Q: The target is a transglutaminase-like cysteine peptidase from Larsenimonas, possibly just one domain of it.

Target sequence: MKRSSGWLVGVLLLASPVLHADIRLTYWDNVTHEAVTTTDAALIARARALPIKARLMLINRVVNQAARQMPDKVDEWRGLDALIKAGEGDCEDFALAKYQLLRRSGVEDRHLRLLAAKDQWSPTYHMVLRYQDGTLPSPLILDNLTLMMLPMSRRDDLDPLYSFNATTAERWKNGKAQTIPLSTGIRLDGTLLAERAARLMTY

Starting nanobody, numbered sequentially along the chain: QVQLVESGGGLVQPGGSLRLSCAASRSISNALWVGWYRQAPGKERESVASHFPSIGTKYADSVKGRFTISRDNAKNTVYLQMNSLKPEDTAVYYCTTLLTDAPGSSWGQGTQVTVSS

This is the structural model for those sequences.
């Protein structure tokens, strides 16, 4: 079945009304011990066939290896396409790219949050992707600094500040999250949370 | 769950050098990061140098070009080469790491570095 540039507009469906050129990602495959190049479409199809933890591990491993890590200052927040075209990005770019691929693989927005956290080496904050579906004793963290997924409870090097997805946001104080509206006027590195959340819906 | 033991501290004149070592009780090859922190009297603990396997090293601005972190996974050891030492480098230096199979970060007991004429 082929869509002839068909109109598929849906919140929770595979809702891209536009065919786009394949985005090519190169990573090290631990099974075959070689560098592999895949398309985003093939990666999404593979991710869909995996149980959730293996899916998260796959996406974190592939995206973290697909571009170089940059110093803290790069062009504005890049999604998957821009990250791969540039060949480099920062923690925010990697987190957004993983969000985009996981959404396309069927992971729900309500289970994902981009998490901005204070650390000891970032000038403002470090950004990671957080997964929680209500069944985990601790959310899982997808971080551009490691191919491993660690539980948030083991990341005592991160002090959460804000988290958000396409629909909700949280403010963190003393390890506790408080839900806040995306419309609050809060800015991360000069950009409104509402604007950041809107960019999660592009790809 | 890992013990870290620092050594190599001491008294040194300004402009001098020291090399700190941090021996780990087990493999640190699975560390998310390894690093050196320091704490001067009356001040909060601050990061000095960190190594992240995925992206390389980061240094505090105050030590860039003078300090070098390195590691030897075969010996489970992390090093801090400190050159061109200044009195403001006087502190207790701590080795620290976050292993992916540990409940959180691990810290050594520290080694004193004193830079004084």

A: Every structure and binding outcome here is a prediction from modelled complexes, not a measurement.

Q: The first step is L32D+K58V. The nanobody's L32, in CDR1, rests against the target's T146 and R155, while K58, in CDR2, lies against the target's W121. What happens?

A: Predicted affinity falls sharply, and no reliable pose emerges from which to read new contacts. Charging a leucine site or shortening the lysine could each spoil the packing. The starting design remains the working design.

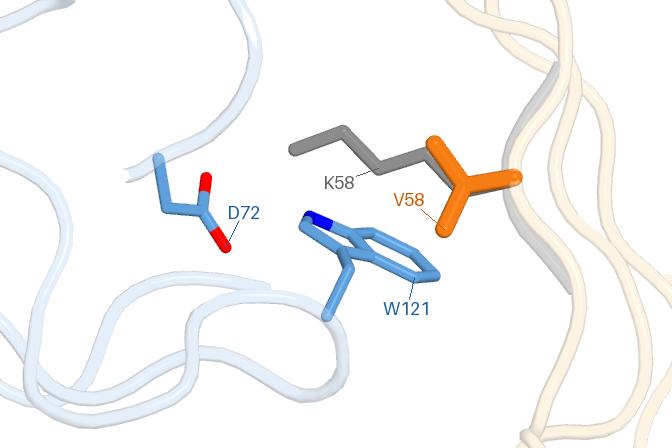
K58V overlaid on the earlier pose near D72 and W121, with the old side chain gray, the new one orange and target residues blue. Dashes in these pictures mark polar contacts in a single prediction; the text goes by what most predictions agree on, which may be fewer bonds.

Q: What about S50N+D101P? The binder's S50 only grazes the target's W121, and D101, in CDR3, grazes the target's R154.

A: This variant is predicted to bind far more weakly, with no dependable placement. Such faint contacts explain little, though proline may restrict the shape of CDR3. Neither mutation is kept.

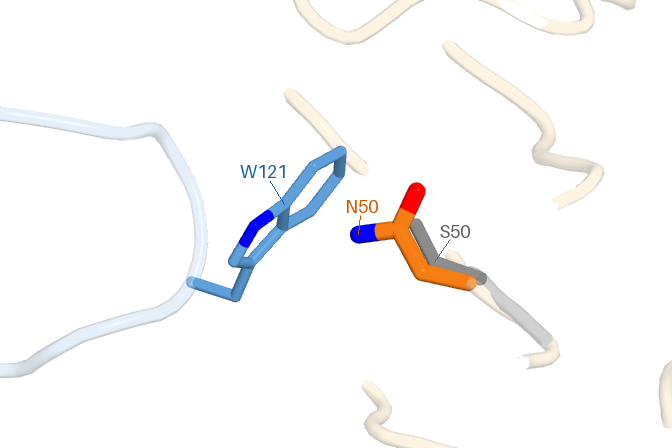
S50N overlaid on the earlier pose beside the target's W121.

Q: And I55A alone? This CDR2 isoleucine sits against the target's Q69 and L145.

A: It is predicted to weaken binding greatly, leaving the pose uncertain. With its present neighbours, CDR2 may rely on isoleucine for nonpolar contact or loop shape. I55 stays.

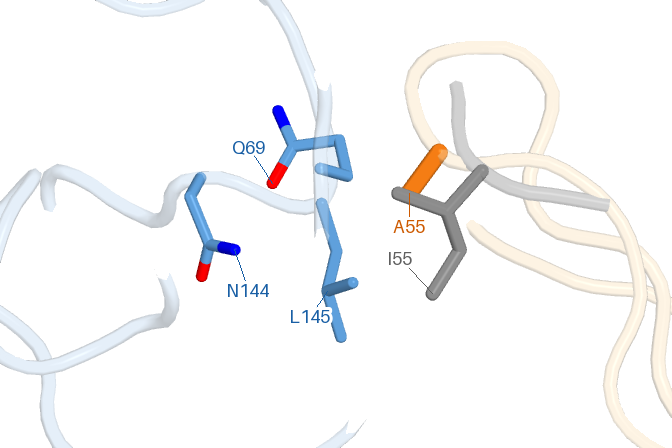
I55A with the target's Q69, N144 and L145.

Q: Next is F52Y+G104N. The binder's F52 touches the target's W121 and L145, and G104 is in faint contact with the target's R154 and D156.

A: Predicted affinity falls steeply, and the complex has no trustworthy arrangement. A hydroxyl may suit that hydrophobic patch poorly, or CDR3 may need glycine's flexibility. Both mutations are dropped.

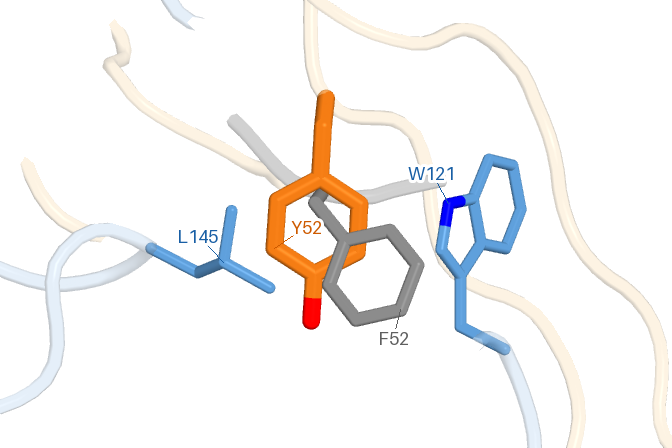
F52Y with the target's W121 and L145.

Q: How does I55L+S105Q fare? The binder's I55 meets the target's Q69 and L145, while S105 hydrogen-bonds to the target's D156 through both backbone and side chain.

A: The pair is predicted to bind much more weakly, without a settled pose, and is discarded. Leucine branches differently from isoleucine, and glutamine may overshoot a bond that serine makes at short range. Either could be responsible.

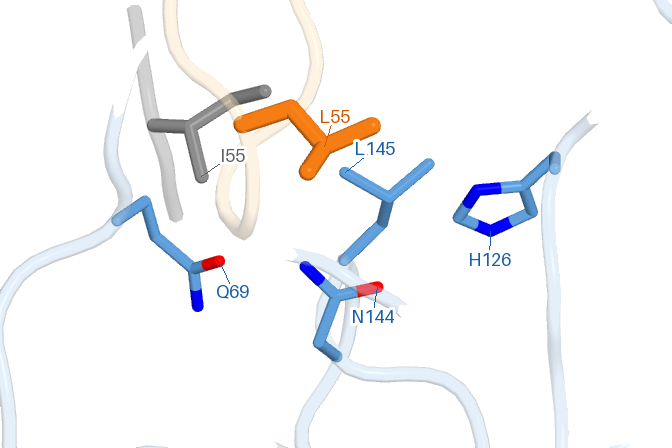
I55L overlaid on the earlier pose near the target's Q69, H126, N144 and L145.

Q: What of I55N+G104N, replacing that same isoleucine against the target's Q69 and L145, and the glycine that skims its R154 and D156?

A: Predicted affinity falls a long way, and no pose is convincing. Both positions have featured in earlier losses, so the cause stays ambiguous. The working design is unchanged.

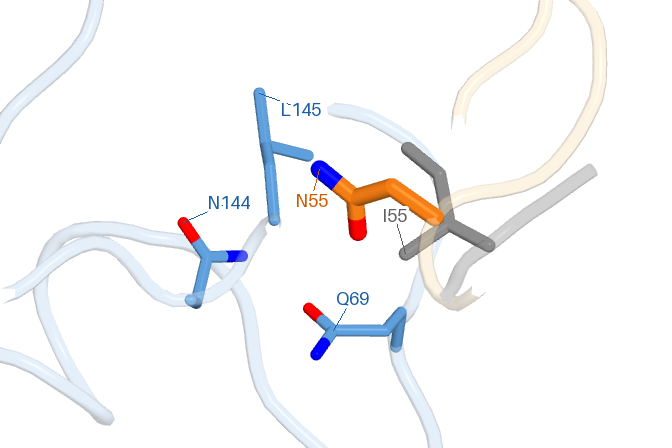
I55N with the target's Q69, N144 and L145.

Q: Then comes T100G+P103A in CDR3. T100 lies against the target's M148 and L150, with a backbone hydrogen bond to its R154. P103 just brushes the target's S153 and R154.

A: Together they are predicted to weaken binding severely, with no clear binding mode. Removing threonine's packing surface and proline's rigidity may leave the loop too loose. Neither is retained.

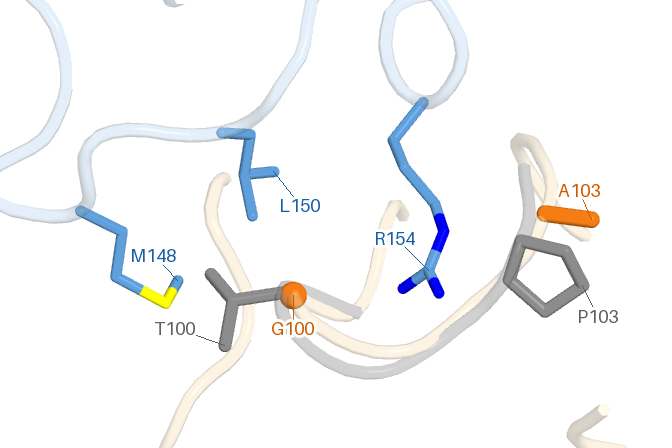
T100G+P103A with the target's M148, L150 and R154.

Q: And S50G+S105N? The binder's S50 lightly touches the target's W121, and S105 is hydrogen-bonded to the target's D156.

A: The variant is predicted to bind far more weakly, and its placement is unreliable. Asparagine might disturb the bonding to D156, but the glycine could matter too. Both serines stay.

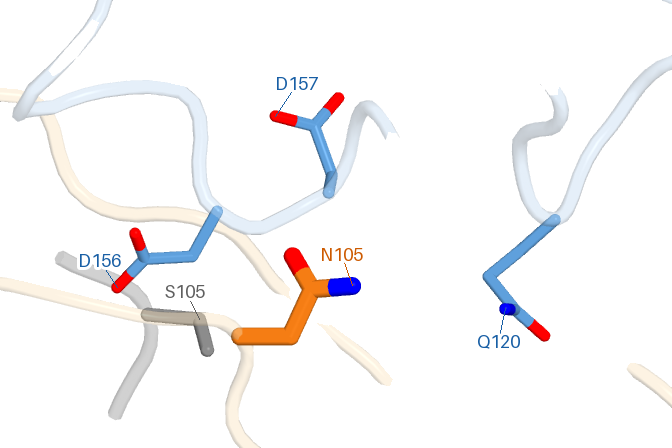
S105N with the target's Q120, D156 and D157.

Q: What does S54L do? This CDR2 serine hydrogen-bonds to the backbone of the target's L145.

A: Predicted affinity rises sharply. The leucine nestles against the target's helical N64 and its loop residues L145, T146 and L147. Covering this partly hydrophobic surface probably repays more than the serine's bond was worth. S54L enters the working design.

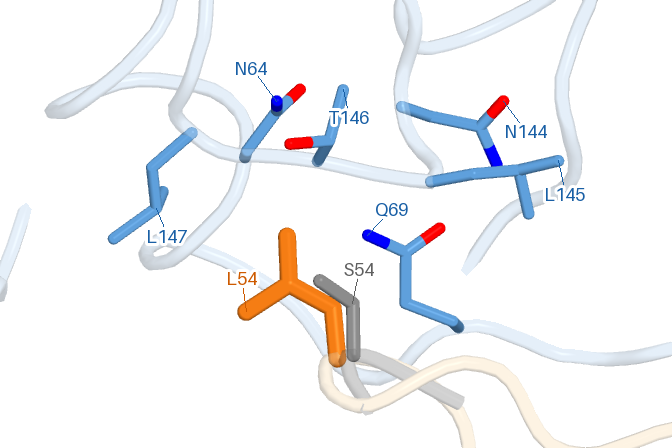
S54L with the target's N64, Q69, N144, L145, T146 and L147.

Q: Next, P53E+A102G. The binder's P53 has no persistent target contact, and A102 now only grazes the target's R154.

A: This pair is predicted to bind more tightly. E53 lies against the target's T146 and hydrogen-bonds to it and to the backbone of L147, while G102 still only grazes R154. The binder's L54 gains a backbone-to-backbone bond with the target's L145, and framework S47 meets the target's Q120. Glutamate's bonds are a plausible cause, though neither mutation is isolated. Both carry forward.

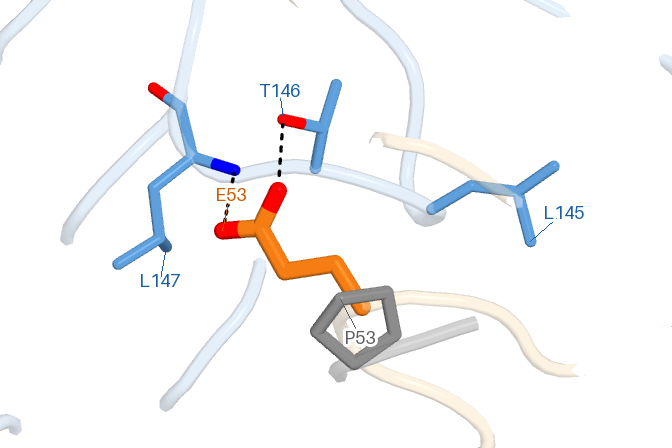
P53E with the target's L145, T146 and L147.

Q: What about T100D? At this point the threonine rests on the target's M148.

A: It is predicted to weaken binding. D100 keeps the M148 contact, both it and G102 form backbone bonds to the target's R154, and the binder's L98 reaches the target's L150. Those gains do not explain the loss; perhaps aspartate holds its charge too close to a nonpolar surface. T100 stays.

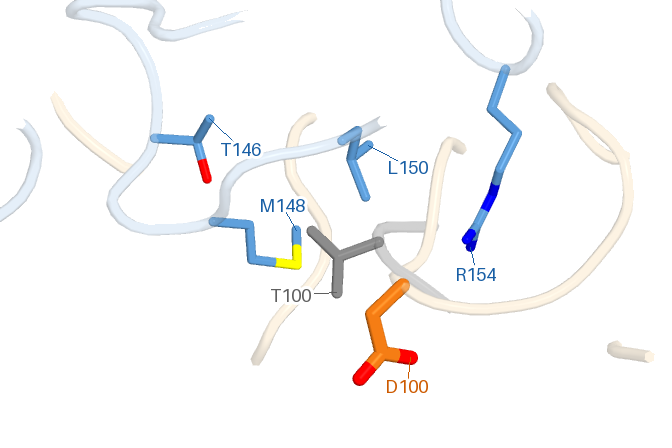
T100D with the target's T146, M148, L150 and R154.

Q: And I55G+K58R? The binder's I55 contacts the target's Q69 and L145, while K58 now only skims the target's P71 and W121.

A: Predicted affinity rises. R58 settles against P71, and G55 retains only faint contact with Q69 and L145. Arginine's flat end may suit the proline ring. The contrast with I55A suggests that L54 now supplies the nearby packing, or that glycine allows a backbone shape alanine cannot. Both mutations join the working design, their contributions unseparated.

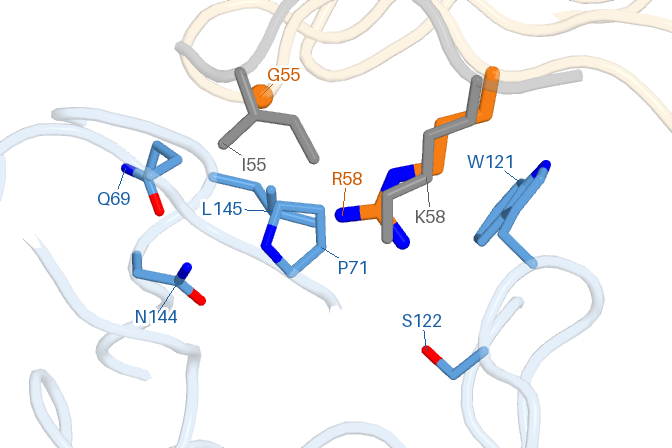
I55G+K58R with the target's Q69, P71, W121, S122, N144 and L145.

Q: How about W33I+T100R? The binder's W33 lies against the target's W121 and D157 and hydrogen-bonds to D157. T100 touches the target's M148 and L150.

A: The variant is predicted to bind much more weakly and is set aside. I33 keeps only W121, and R100 only M148. The binder's L32 shifts from the target's T146 and R155 to M148 and L150, S50 loses its bond to W121, and Y37 gains one to the target's Q120 backbone. Isoleucine cannot donate tryptophan's hydrogen bond, and arginine may be unwelcome near the target's R154; either could unsettle the interface.

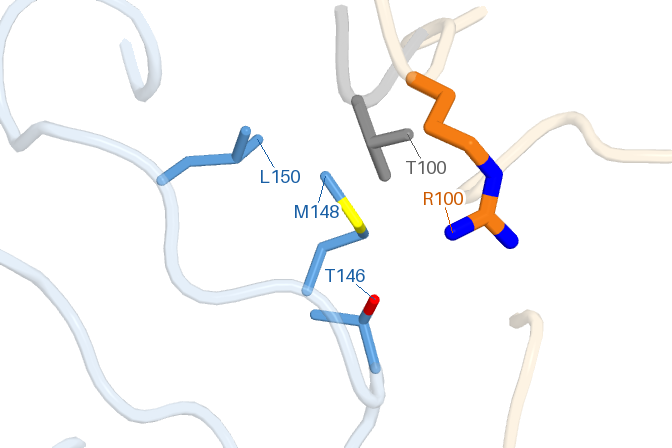
T100R with the target's T146, M148 and L150.

Q: What happens with L99Y, at a CDR3 position with no lasting target contact?

A: Predicted affinity falls steeply, so L99 stays. Tyrosine makes no lasting contact either. The binder's L98 leaves the target's D157 and S47 gains packing with the target's W121, which hardly accounts for the loss. The leucine may support the loop's own shape.

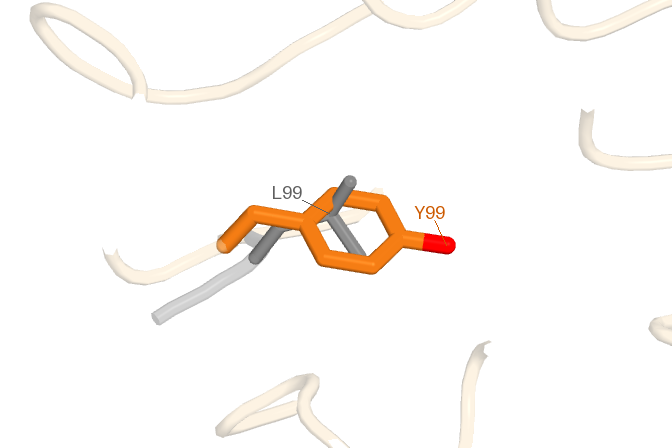
L99Y, with no target residue close enough to be drawn.

Q: Next is S50T+T100E. The binder's S50 now touches and hydrogen-bonds to the target's W121, and T100 rests on the target's M148 and L150.

A: Predicted affinity is essentially unchanged, and the working design stands. T50 preserves both W121 interactions. E100 keeps M148 and adds a backbone bond to the target's R154, while the binder's L98 takes over L150 and leaves the target's D157. Glutamate's extra length may carry its charge farther from the nonpolar patch than aspartate's, unless S50T masks a cost.

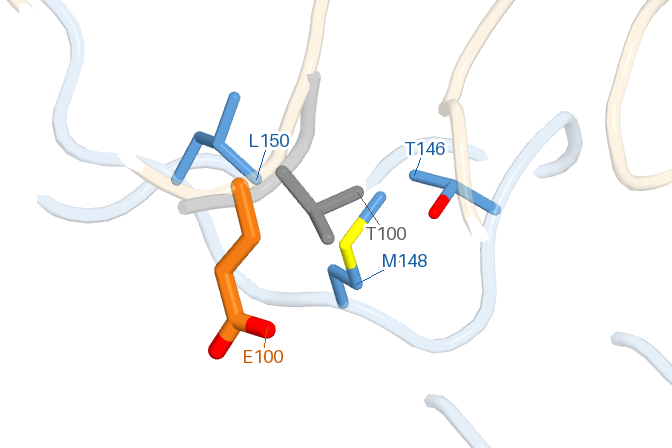
T100E with the target's T146, M148 and L150.

Q: And L54Y+S105L? The binder's L54 fits against the target's N64, L145, T146 and L147, with a backbone bond to L145. S105 hydrogen-bonds to the target's D156.

A: They are predicted to weaken binding greatly, and neither is kept. Y54 trades T146 for the target's Q65. L105 touches the target's Q120 and D157 but keeps only the backbone bond to D156. The binder's W33 and Y37 gain contacts with Q120, yet S50 loses W121 and E53 loses its bond to L147. Tyrosine's bulk may displace CDR2, and the missing serine hydroxyl may also cost.

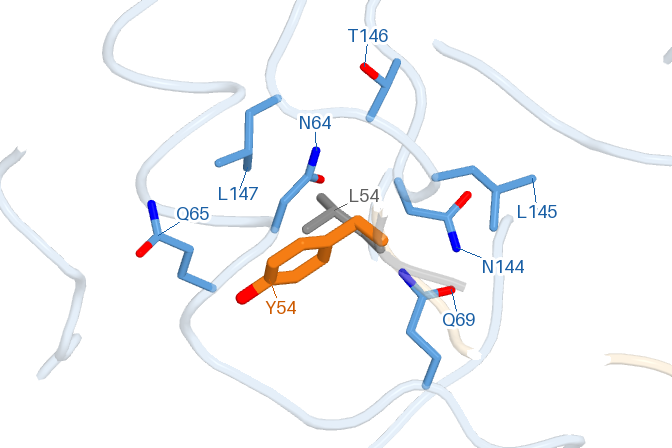
L54Y with the target's N64, Q65, Q69, N144, L145, T146 and L147.

Q: What of R58K+D101E? The binder's R58 lies on the target's P71, and D101 brushes the target's R154.

A: Despite preserving both charges, this variant is predicted to bind far more weakly and is dropped. K58 contacts the target's W121 instead of P71, E101 still only brushes R154, and the binder's L98 leaves the target's D157. The result fits a role for arginine at P71, although D101E could contribute.

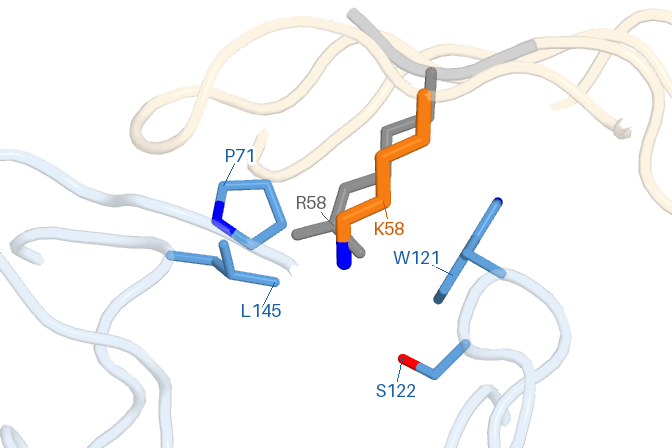
R58K with the target's P71, W121, S122 and L145.

Q: And S105T, at the serine whose backbone and side chain bond to the target's D156?

A: Predicted affinity holds about level, so S105 stays. Threonine preserves both bonds, suggesting that a short hydroxyl side chain is what suits this spot. The binder's L98 again leaves the target's D157, apparently at little cost.

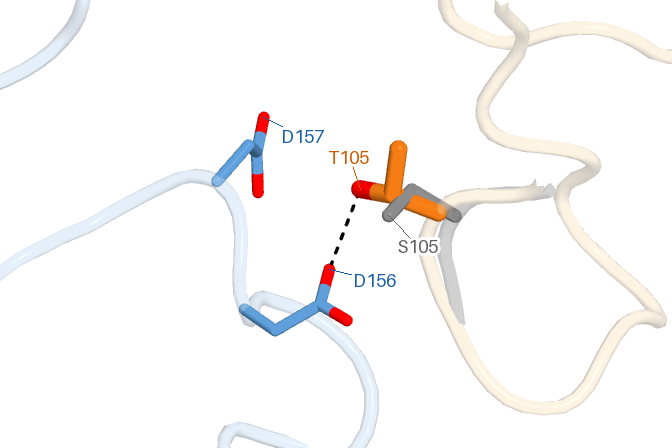
S105T with the target's D156 and D157.

Q: Which design is best overall?

A: The working design carrying P53E+S54L+I55G+K58R+A102G. It is predicted to bind far more tightly than the start, with a confidently modelled interface.

Its sequence is: QVQLVESGGGLVQPGGSLRLSCAASRSISNALWVGWYRQAPGKERESVASHFELGGTRYADSVKGRFTISRDNAKNTVYLQMNSLKPEDTAVYYCTTLLTDGPGSSWGQGTQVTVSS

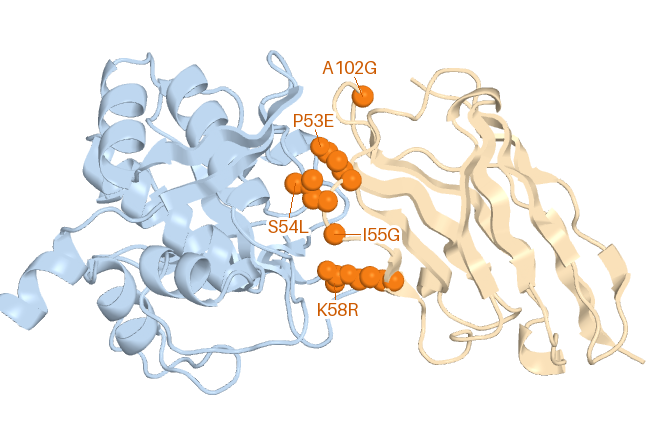
The final complex, with the target pale blue, the binder pale orange and side chains that differ from the start as orange spheres.

Q: What does this target want from a binder?

A: The predictions favor a close CDR2 fit along the target's L145, T146 and L147. Leucine at binder position 54 has the clearest support. Glutamate at 53, bonding to that same stretch, and arginine at 58, against the target's P71, are favored as parts of pairs, alongside glycines at 102 and 55.

The target's W121 is held by the binder's aromatic W33 and F52 and a small hydroxyl residue at 50, with framework Y37 and S47 against the neighbouring Q120. The target's acidic D156 and D157 take hydrogen bonds from serine or threonine at 105 and from W33. The binder's L32 covers the target's T146 and R155, and T100 covers its M148 and L150.

The predictions argue against aspartate at 100, tyrosine at 99 and, in the starting loop, alanine at 55. More tentatively, since these changes come in pairs, they disfavor tyrosine at 54, losing W33 or R58, and side chains larger than threonine at 105.